# Designing a minibinder for a Sphingosinicella polyketide cyclase/dehydrase/lipid transport protein

Target sequence: MNQRIPVTIVNHVAIDIAVAADIVWKMIIEEIGEARGFRSVGTVEPLEGVDAPLGGYRLTSRDENGALDERVARLTERDEAARRLSVFAEFLSVPGGMIVYATYQAQDAQSGTRFSIDCHTREEIELPTGASAADLSAKIAEKTAFYDDALGDKMQKTKEKLECEK

Starting binder, 66 residues: SLRIFLDRRDDDGDIILRVTYRNASGKERTYYFRNPGGRSLDDLLAEAYSFFFSSFRFLRFFLLSN

The predicted pose of the binder on its target:
């Protein structure tokens, strides 16, 4: 017998990119604010009106197995002076639901820009019915590590791309 | 990519599912799903599936431009 337990996975990642902060900021707006890169793998439908007062979009795609992957993202903060963008994303095709609150920021640094992502992911973890609190904590740590790796790899690829294009 | 191994522990008879994930950078991690109390194999596989399904959906969140 299994149970499903709601948890929050927290990640804070950052990388230094040797380009101007406005370049990183433009990338944040285009990739996260507007989902520009997603159009190559699915559809992007802008959200309008009171449902998304700072903007947002619906993403629809199929994963490698053909399963539906549907998401709604709404901008919750856009601060041009701080070069900070926050989003609230709902993953509609994940059993039990998954949501992500994320903040992306590009801050001036000595050798360019510090690009950071801070996010909280609410999801359900499946565990044995008799699992202990220690078992739950260990599973959360494993998810945190997986997400740290995923975000770090993407940030490294972003760094390489932007530094090459300059 | 995932490589999946099913192991038995001699001392308790419990089944251990060992899953190795190799990311795009070639980095590998091994995840263990233990079956204390003699859960069915289906329950063990469901636990593992749930762990990776949401993780891969998270992974697709930021990686779509690549």
């Amino acid at each position: 017998m299994n149970q499903r337990i709601p948890v929050t996975i927290v990640n804070h990642v950052a990388i230094d990119i040797a380009v101007a902060a406005d370049i990183v900021w433009k990338m944040i707006i285009e990739e996260i604010g507007e989902a520009r890169g997603f159009r190559s793998v699915g559809t992007v439908e802008p959200l309008e009106g009171v449902d998304a007062p700072l903007g947002g979009y619906r993403l629809t795609s199929r994963d490698e197995n053909g399963a539906l992957d549907e998401r709604v993202a709404r901008l919750t903060e856009r601060d041009e002076a701080a070069r900070r963008l926050s989003v609230f994303a709902e993953f509609l095709s994940v059993p039990g639901g998954m949501i992500v609150y994320a903040t992306y920021q590009a801050q001036d640094a000595q050798s360019g820009t510090r690009f950071s992502i801070d996010c909280h992911t609410r999801e359900e973890i499946e565990l044995p019915t008799g699992a202990s609190a220690a078992d739950l904590s260990a599973k959360i740590a494993e998810k945190t590590a997986f997400y740290d790796d995923a975000l770090g790899d993407k940030m490294q690829k972003t760094k390489e791309k932007l530094e090459c294009e300059k | 990519s995932l490589r999946i191994f099913l192991d038995r522990r001699d001392d308790d008879g419990d089944i251990i599912l060992r899953v190795t994930y190799r990311n795009a950078s070639g980095k590998e991690r091994t995840y263990y799903f233990r079956n204390p109390g003699g859960r069915s194999l289906d329950d063990l596989l469901a636990e593992a599936y749930s762990f990776f399904f949401s993780s891969f959906r998270f992974l697709r969140f930021f990686l779509l431009s690549n």

The binder's helix and the loop after it lie against a hydrophobic target surface that includes Phe38, Phe91, Ile117 and Tyr147. Its strands meet a target helix bearing Phe146, Asp149 and Asp153. All structures and binding effects here are computed estimates, and none has been tested experimentally.

Substitutions are always in the binder, and each variant is built on and compared with the running best, initially the starting design.

## 1. Positions 33 and 43

Phenylalanine 33 to histidine accompanies aspartate 43 to leucine. Phe33 grazes target Lys139, while Asp43 hydrogen-bonds to the target's Met1 backbone and Asn2.

The variant is predicted to bind much worse. His33 bonds to target Glu142, but Leu43 loses the Met1 hydrogen bond, and binder Lys27 loses its salt bridge to target Asp149. Either substitution could be responsible.

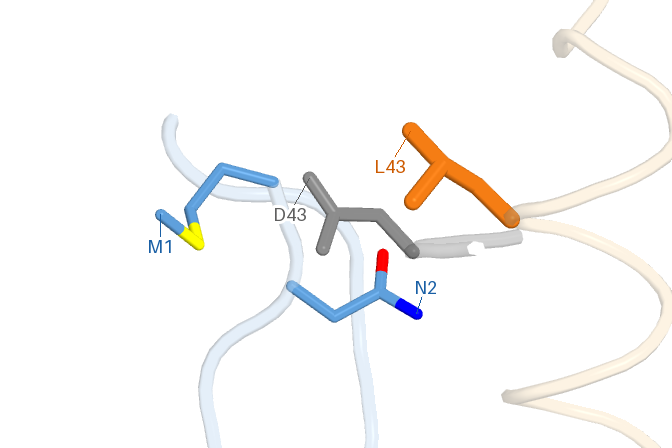
Aspartate 43 to leucine beside target Met1 and Asn2, with the old side chain gray, the new one orange and target residues blue. In every panel, a dashed line is a polar contact in that particular model; the text counts only contacts that most of the models share.

## 2. Positions 63 and 64

This variant changes leucine 63 to tyrosine and leucine 64 to proline. The leucines touch target Lys154 and Phe38, respectively.

Predicted binding is about the same, and neither substitution is kept. Tyr63 bonds to the target backbone at Asp153 and Lys154, and Pro64 adds target Gly37, without evident net benefit.

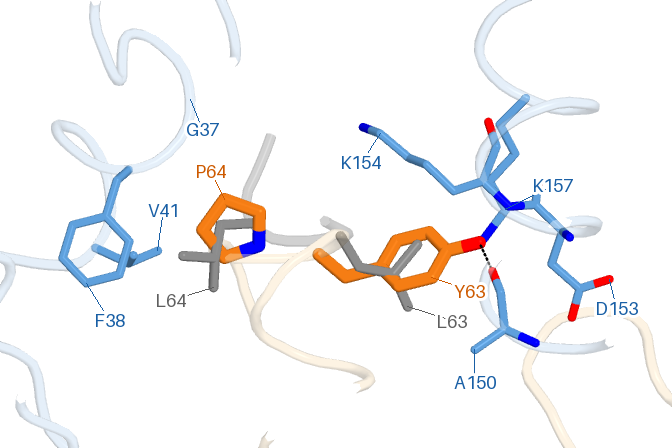
Leucine 63 to tyrosine and leucine 64 to proline near target Gly37, Phe38, Asp153 and Lys154.

## 3. Positions 57 and 64

Arginine 57 to alanine joins leucine 64 to proline. Arg57 forms salt bridges with target Asp63 and Asp69, and Leu64 rests on target Phe38.

This design is predicted to bind better and becomes the running best. Ala57 touches target Phe91, Pro64 meets target Glu31, Gly37 and Phe38, and binder Leu63 gains target Met155. A small helix residue and a stiffer loop may improve hydrophobic packing enough to outweigh the lost salt bridges, though neither is tested alone.

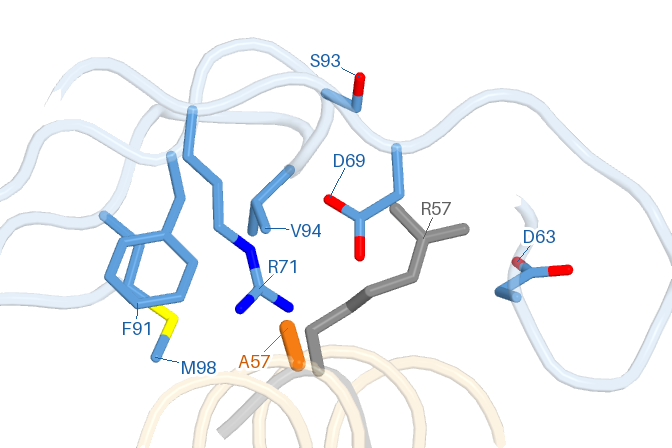
Arginine 57 to alanine among target Asp63, Asp69, Arg71 and Phe91.

## 4. Positions 31 and 65

Tyrosine 31 to valine comes with serine 65 to glycine. Tyr31 lies against target Phe146, and Ser65 hydrogen-bonds to target Glu31.

The pair is predicted to bind much worse. Both smaller residues scarcely reach the target. Lost aromatic packing, lost hydrogen bonds and a looser loop could all contribute.

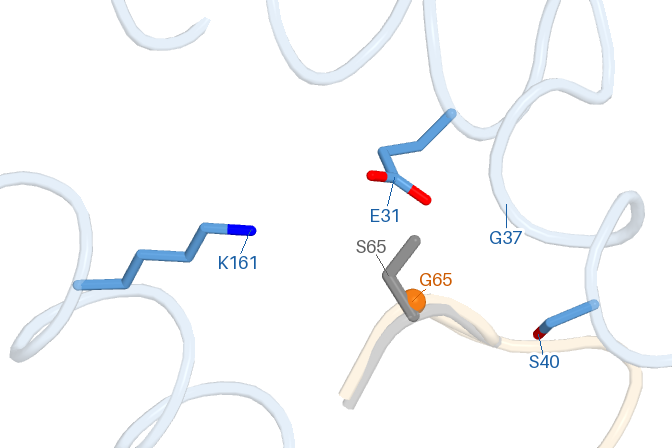
Serine 65 to glycine near target Glu31 and Gly37.

## 5. Positions 23 and 43

The substitutions are asparagine 23 to tyrosine and aspartate 43 to glutamate. Asn23 hydrogen-bonds to target Asp153, and Asp43 bonds to and packs against target Met1 and Asn2.

The result is predicted to bind worse. Tyr23 bonds to the target's Phe146 backbone and covers Asp149, Ala150 and Asp153. Glu43 keeps the hydrogen bonds but loses the packing, which only weakly explains the decline.

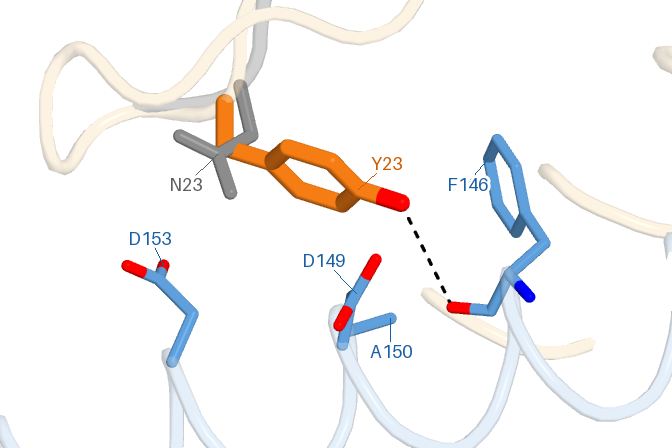
Asparagine 23 to tyrosine beside target Phe146, Asp149, Ala150 and Asp153.

## 6. Positions 23 and 53

Asparagine 23 to tyrosine now pairs with phenylalanine 53 to arginine. Asn23 bonds to target Asp153, while Phe53 rests on target Val94 and Pro95.

Binding is predicted to be much worse. Tyr23 sits as in variant 5, and Arg53 trades target Val94 for a bond to the target's Ser93 backbone. These modest changes do not explain so large a drop.

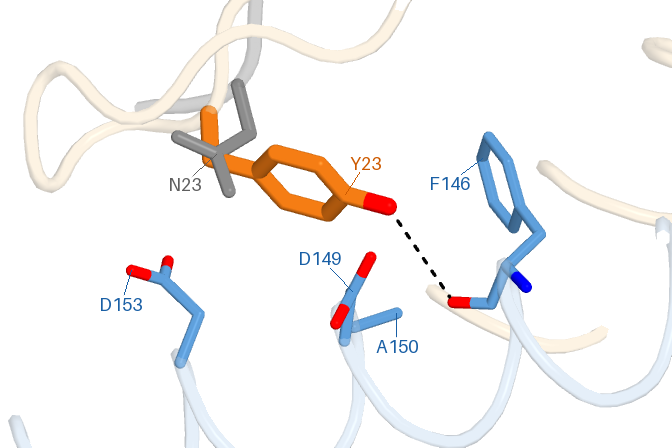
Asparagine 23 to tyrosine along the target helix from Phe146 to Asp153.

## 7. Positions 55 and 64

Here serine 55 to phenylalanine accompanies proline 64 to lysine. Ser55 bonds to target Lys143 and touches Phe146, while Pro64 contacts target Glu31, Gly37 and Phe38.

The variant is predicted to bind worse. Phe55 packs against target Phe146, Tyr147 and Ala150, but Lys64 retains only target Gly37. Losing proline's rigidity and its Phe38 contact may be the cost.

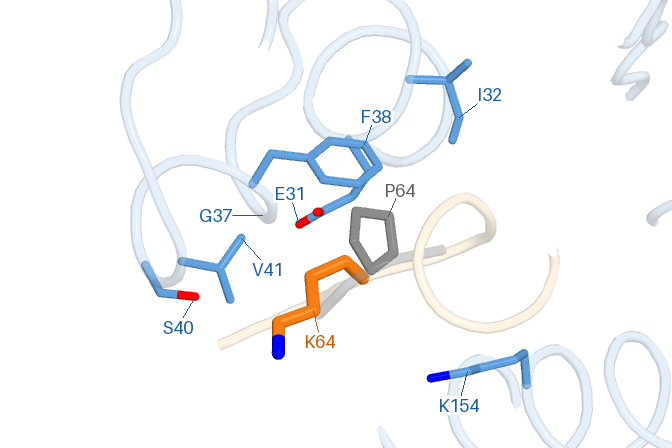
Proline 64 to lysine near target Glu31, Gly37 and Phe38.

## 8. Positions 51 and 63

Phenylalanine 51 to tryptophan joins leucine 63 to tyrosine. Phe51 lies along target Lys139, Glu142 and Lys143, and Leu63 now nestles among target Phe115, Ile117, Lys154 and Met155.

This combination is predicted to bind much worse. Trp51 swaps target Lys139 for Phe146, and Tyr63 keeps only target Lys154. Tyrosine may fit this pocket poorly, which would matter less in variant 2, when leucine had no such packing to lose. Trp51 could also contribute.

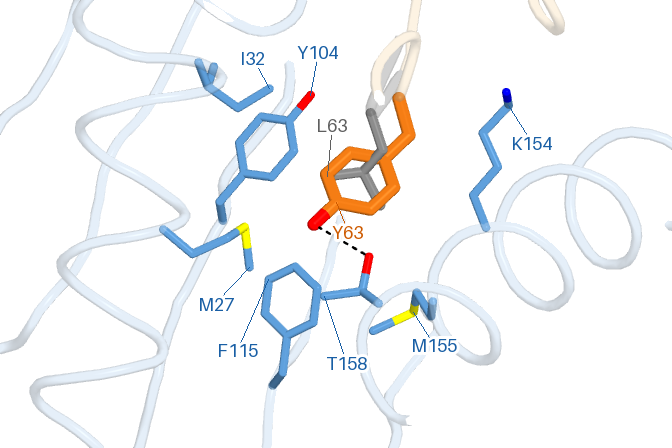
Leucine 63 to tyrosine near target Phe115, Lys154 and Met155.

## 9. Positions 58 and 63

This variant combines phenylalanine 58 to histidine with leucine 63 to methionine. Phe58 contacts target Met98, Cys119, Tyr147 and Leu151, while Leu63 occupies the target pocket by Ile117 and Met155.

It is predicted to bind much worse. His58 bonds to target Thr121 but leaves Cys119 and Leu151, and Met63 loses target Ile117 and Met155. One hydrogen bond probably cannot repay that lost hydrophobic packing.

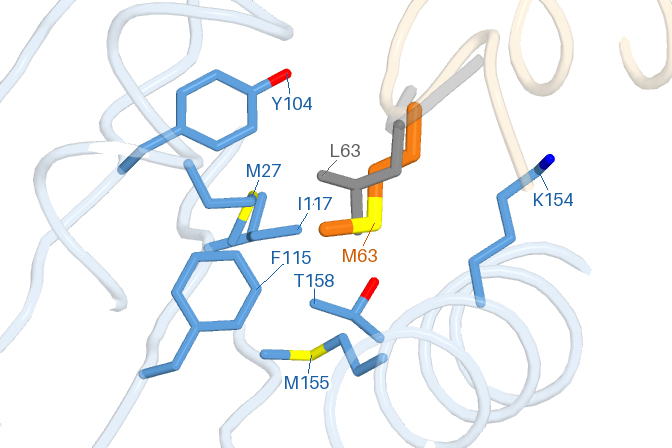
Leucine 63 to methionine among target Phe115, Ile117, Lys154 and Met155.

## 10. Positions 46 and 51

Alanine 46 to isoleucine comes with phenylalanine 51 to isoleucine. Ala46 brushes target Asn2 and Glu126, and Phe51 lines target Lys139, Glu142 and Lys143.

The design is predicted to bind much worse. No reliable bound arrangement emerges, so contacts cannot explain the result. Branched isoleucines might crowd the interface or weaken the binder's helix.

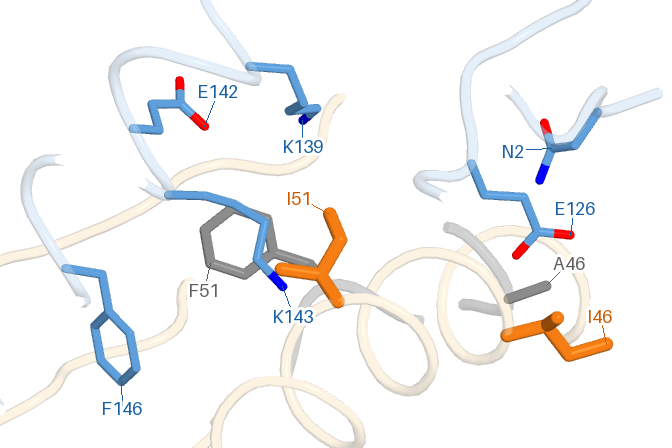
Phenylalanine 51 to isoleucine and alanine 46 to isoleucine, with target Asn2, Glu126, Lys139 and Lys143.

## 11. Positions 23 and 55

Asparagine 23 to tyrosine is paired with serine 55 to phenylalanine. Asn23 bonds to target Asp153, while Ser55 bonds to target Lys143 and touches Phe146.

The variant is predicted to bind better, and both substitutions enter the running best. Tyr23 bonds to the target's Phe146 backbone and covers Asp149, Ala150 and Asp153, while Phe55 meets target Phe146 and Tyr147. Binder Ala24 and Ser25 gain bonds to target Asp153. The rings may jointly cover this helix more fully. Each appeared in poorer variants, so the accompanying substitution seems to matter.

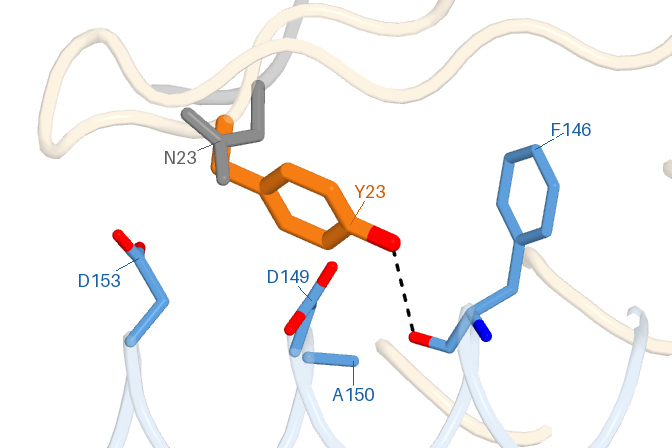
Asparagine 23 to tyrosine with target Phe146, Asp149, Ala150 and Asp153.

## 12. Positions 23 and 64

The substitutions are tyrosine 23 to lysine and proline 64 to methionine. Tyr23 spans the target helix from Phe146 to Asp153, and Pro64 touches target Glu31, Gly37 and Phe38.

Binding is predicted to be much worse. Lys23 forms salt bridges with target Asp149 and Asp153, but binder Ala24 and Ser25 lose their bonds, and Met64 shifts to target Phe115. The new charge pairs apparently cannot offset these disruptions.

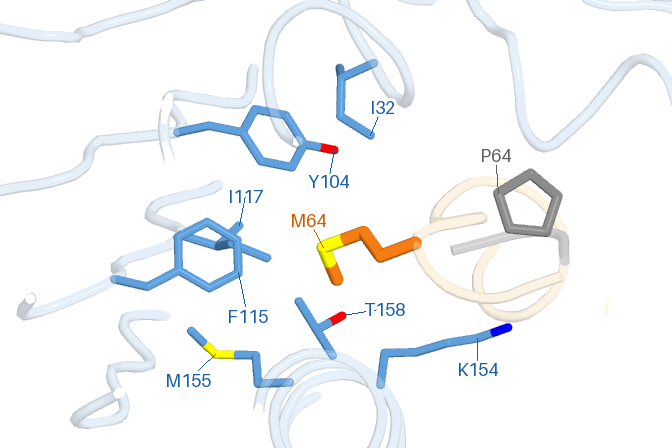
Proline 64 to methionine near target Phe115 and Ile117, with the old binder laid onto the new pose.

## 13. Positions 32 and 39

Tyrosine 32 to arginine accompanies arginine 39 to glutamine. Tyr32 has no lasting target contact, while Arg39 bonds to target Asn2 and touches Pro128.

Predicted binding is essentially unchanged, so the running best stands. Arg32 stays clear of the target, and Gln39 keeps both contacts, suggesting that they need no positive charge.

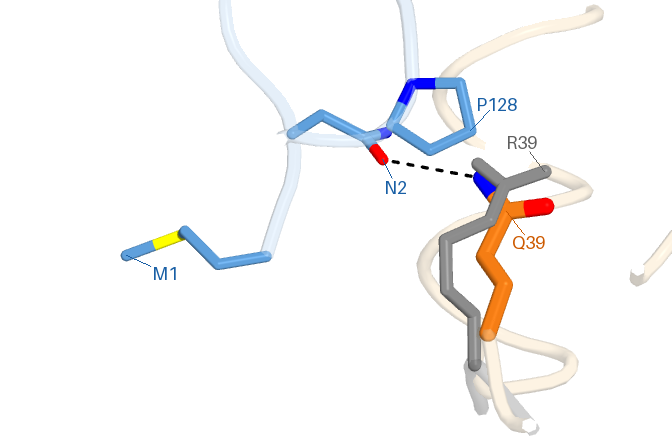
Arginine 39 to glutamine beside target Asn2 and Pro128.

## 14. Positions 24 and 47

Alanine 24 to proline joins glutamate 47 to glutamine. Ala24's backbone bonds to target Asp153, and Glu47 forms a salt bridge with target Lys139.

The variant is predicted to bind about as well and is not kept. Pro24, lacking a backbone NH, loses its bond but touches target Lys157. Gln47 bonds to target Asn2 and Lys139, while binder Arg39 loses its contacts. Gains and losses may balance.

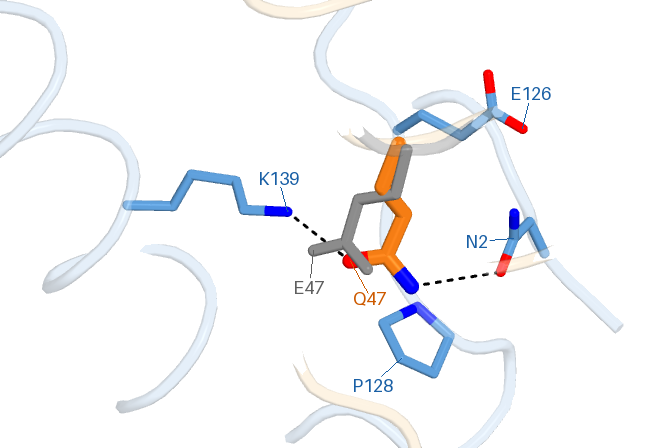
Glutamate 47 to glutamine among target Asn2, Glu126, Pro128 and Lys139.

## 15. Positions 24 and 32

Alanine 24 to proline now comes with tyrosine 32 to arginine. Of the old residues, only Ala24 steadily contacts the target, at Asp153.

Predicted binding is similar, and the running best remains. Pro24 merely brushes target Asp153 and Arg32 has no steady contact, so Ala24's hydrogen bond appears dispensable.

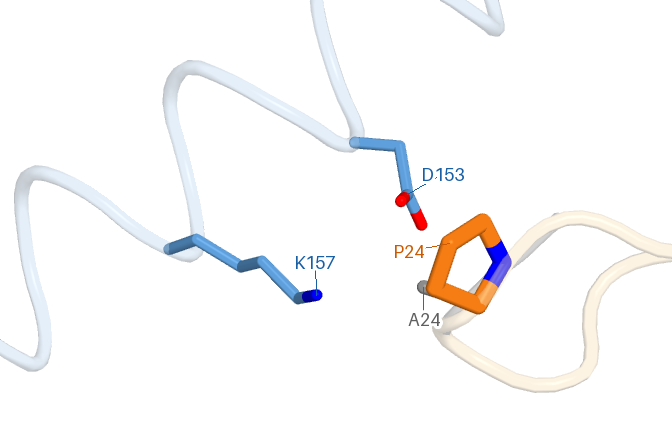
Alanine 24 to proline near target Asp153 and Lys157.

## 16. Positions 14 and 53

This variant combines aspartate 14 to arginine with phenylalanine 53 to arginine. Asp14 has no stable target contact, and Phe53 rests on target Val94 and Pro95.

It is predicted to bind comparably and is set aside. Arg14 stays off the interface, while Arg53 keeps target Pro95 and bonds to the Ser93 backbone. Arginine thus seems tolerable here, and is unlikely to explain variant 6 alone.

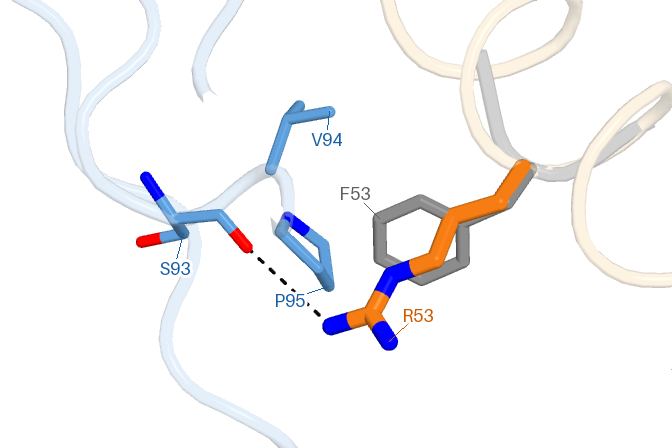
Phenylalanine 53 to arginine beside target Ser93, Val94 and Pro95.

## 17. Positions 43 and 53

Aspartate 43 to glutamate joins phenylalanine 53 to arginine. Asp43 contacts target Asn2, and Phe53 touches target Val94 and Pro95.

Predicted binding holds level, and neither is kept. Glu43 bonds to target Met1 and Asn2, and Arg53 sits as before. Their tolerance here suggests that the losses in variants 5 and 6 depend on the surrounding sequence.

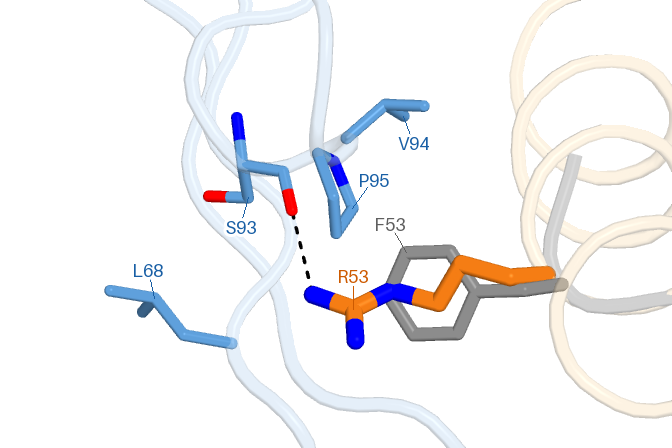
Phenylalanine 53 to arginine with target Leu68, Ser93, Val94 and Pro95.

## 18. Positions 32 and 59

Tyrosine 32 to arginine accompanies leucine 59 to alanine. Tyr32 makes no steady contact, while Leu59 packs against target Ala150 and Lys154.

The variant is predicted to bind about the same, leaving the running best in place. Arg32 again stays clear, and Ala59 keeps only a backbone bond to target Lys154. Binder Phe55 picks up target Ala150, perhaps compensating.

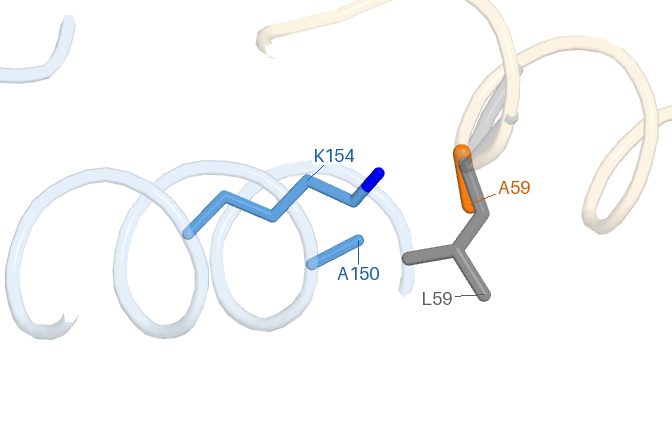
Leucine 59 to alanine beside target Ala150 and Lys154.

## 19. Positions 23 and 66

Tyrosine 23 to aspartate comes with asparagine 66 to tryptophan. Tyr23 covers target Asp149, Ala150 and Asp153, and Asn66 bonds to target Lys154 and Thr158.

The pair is predicted to bind much worse. Trp66 packs broadly, reaching target Met27 and Lys161, but loses the Thr158 bond. Asp23 sits near target Asp153, and binder Ala24 and Ser25 lose their bonds there. Charge repulsion is a plausible cause, though not an isolated one.

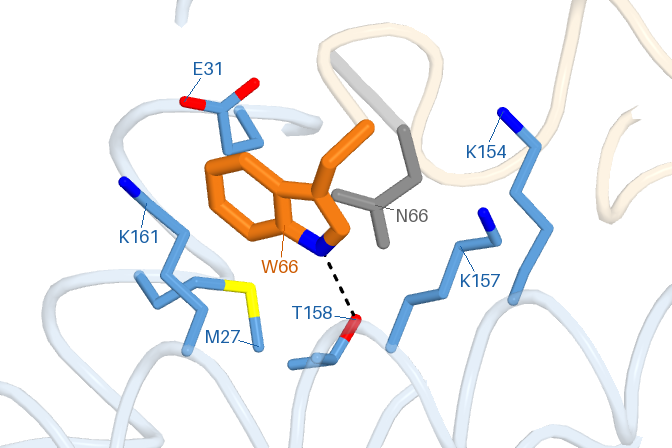
Asparagine 66 to tryptophan among target Met27, Lys154, Thr158 and Lys161.

## What this target wants from a binder

The best design is variant 11, which carries Tyr23, Phe55, Ala57 and Pro64. It is predicted to bind better than the start, with a confidently modeled interface.

Final sequence: SLRIFLDRRDDDGDIILRVTYRYASGKERTYYFRNPGGRSLDDLLAEAYSFFFSFFAFLRFFLPSN

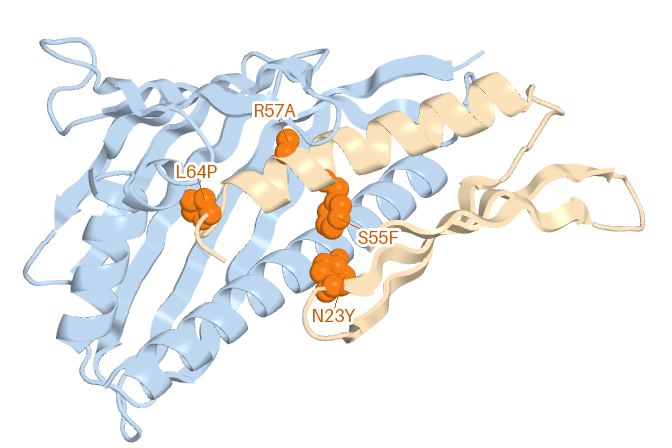
The final complex, with the target pale blue, the binder pale orange and side chains that differ from the start as orange spheres.

Because substitutions came in pairs, individual preferences remain inferences. The predictions favor a hydrophobic center, with binder Phe58, Phe61, Phe62 and Leu63 against the target surface around Phe91, Ile117, Leu151 and Met155. Beside it they favor a small residue at binder position 57 and proline at 64, against target Gly37 and Phe38.

Along the target's Phe146 helix, they favor aromatic binder residues at 23, 31, 51 and 55, with Tyr23 and Phe55 introduced together. Polar contacts border this packing: binder Lys27 and Arg29 pair with target Asp149, Ser25 with target Asp153, and Ser65 with target Glu31. In the final design, binder positions 14, 24, 32, 39, 43, 47, 53 and 59 each tolerate a replacement without predicted gain.

The predictions argue against charge at binder position 23, a polar ring at 58, and replacing Phe51, Leu63 or Pro64. They also caution against trading close packing for an extra hydrogen bond or salt bridge.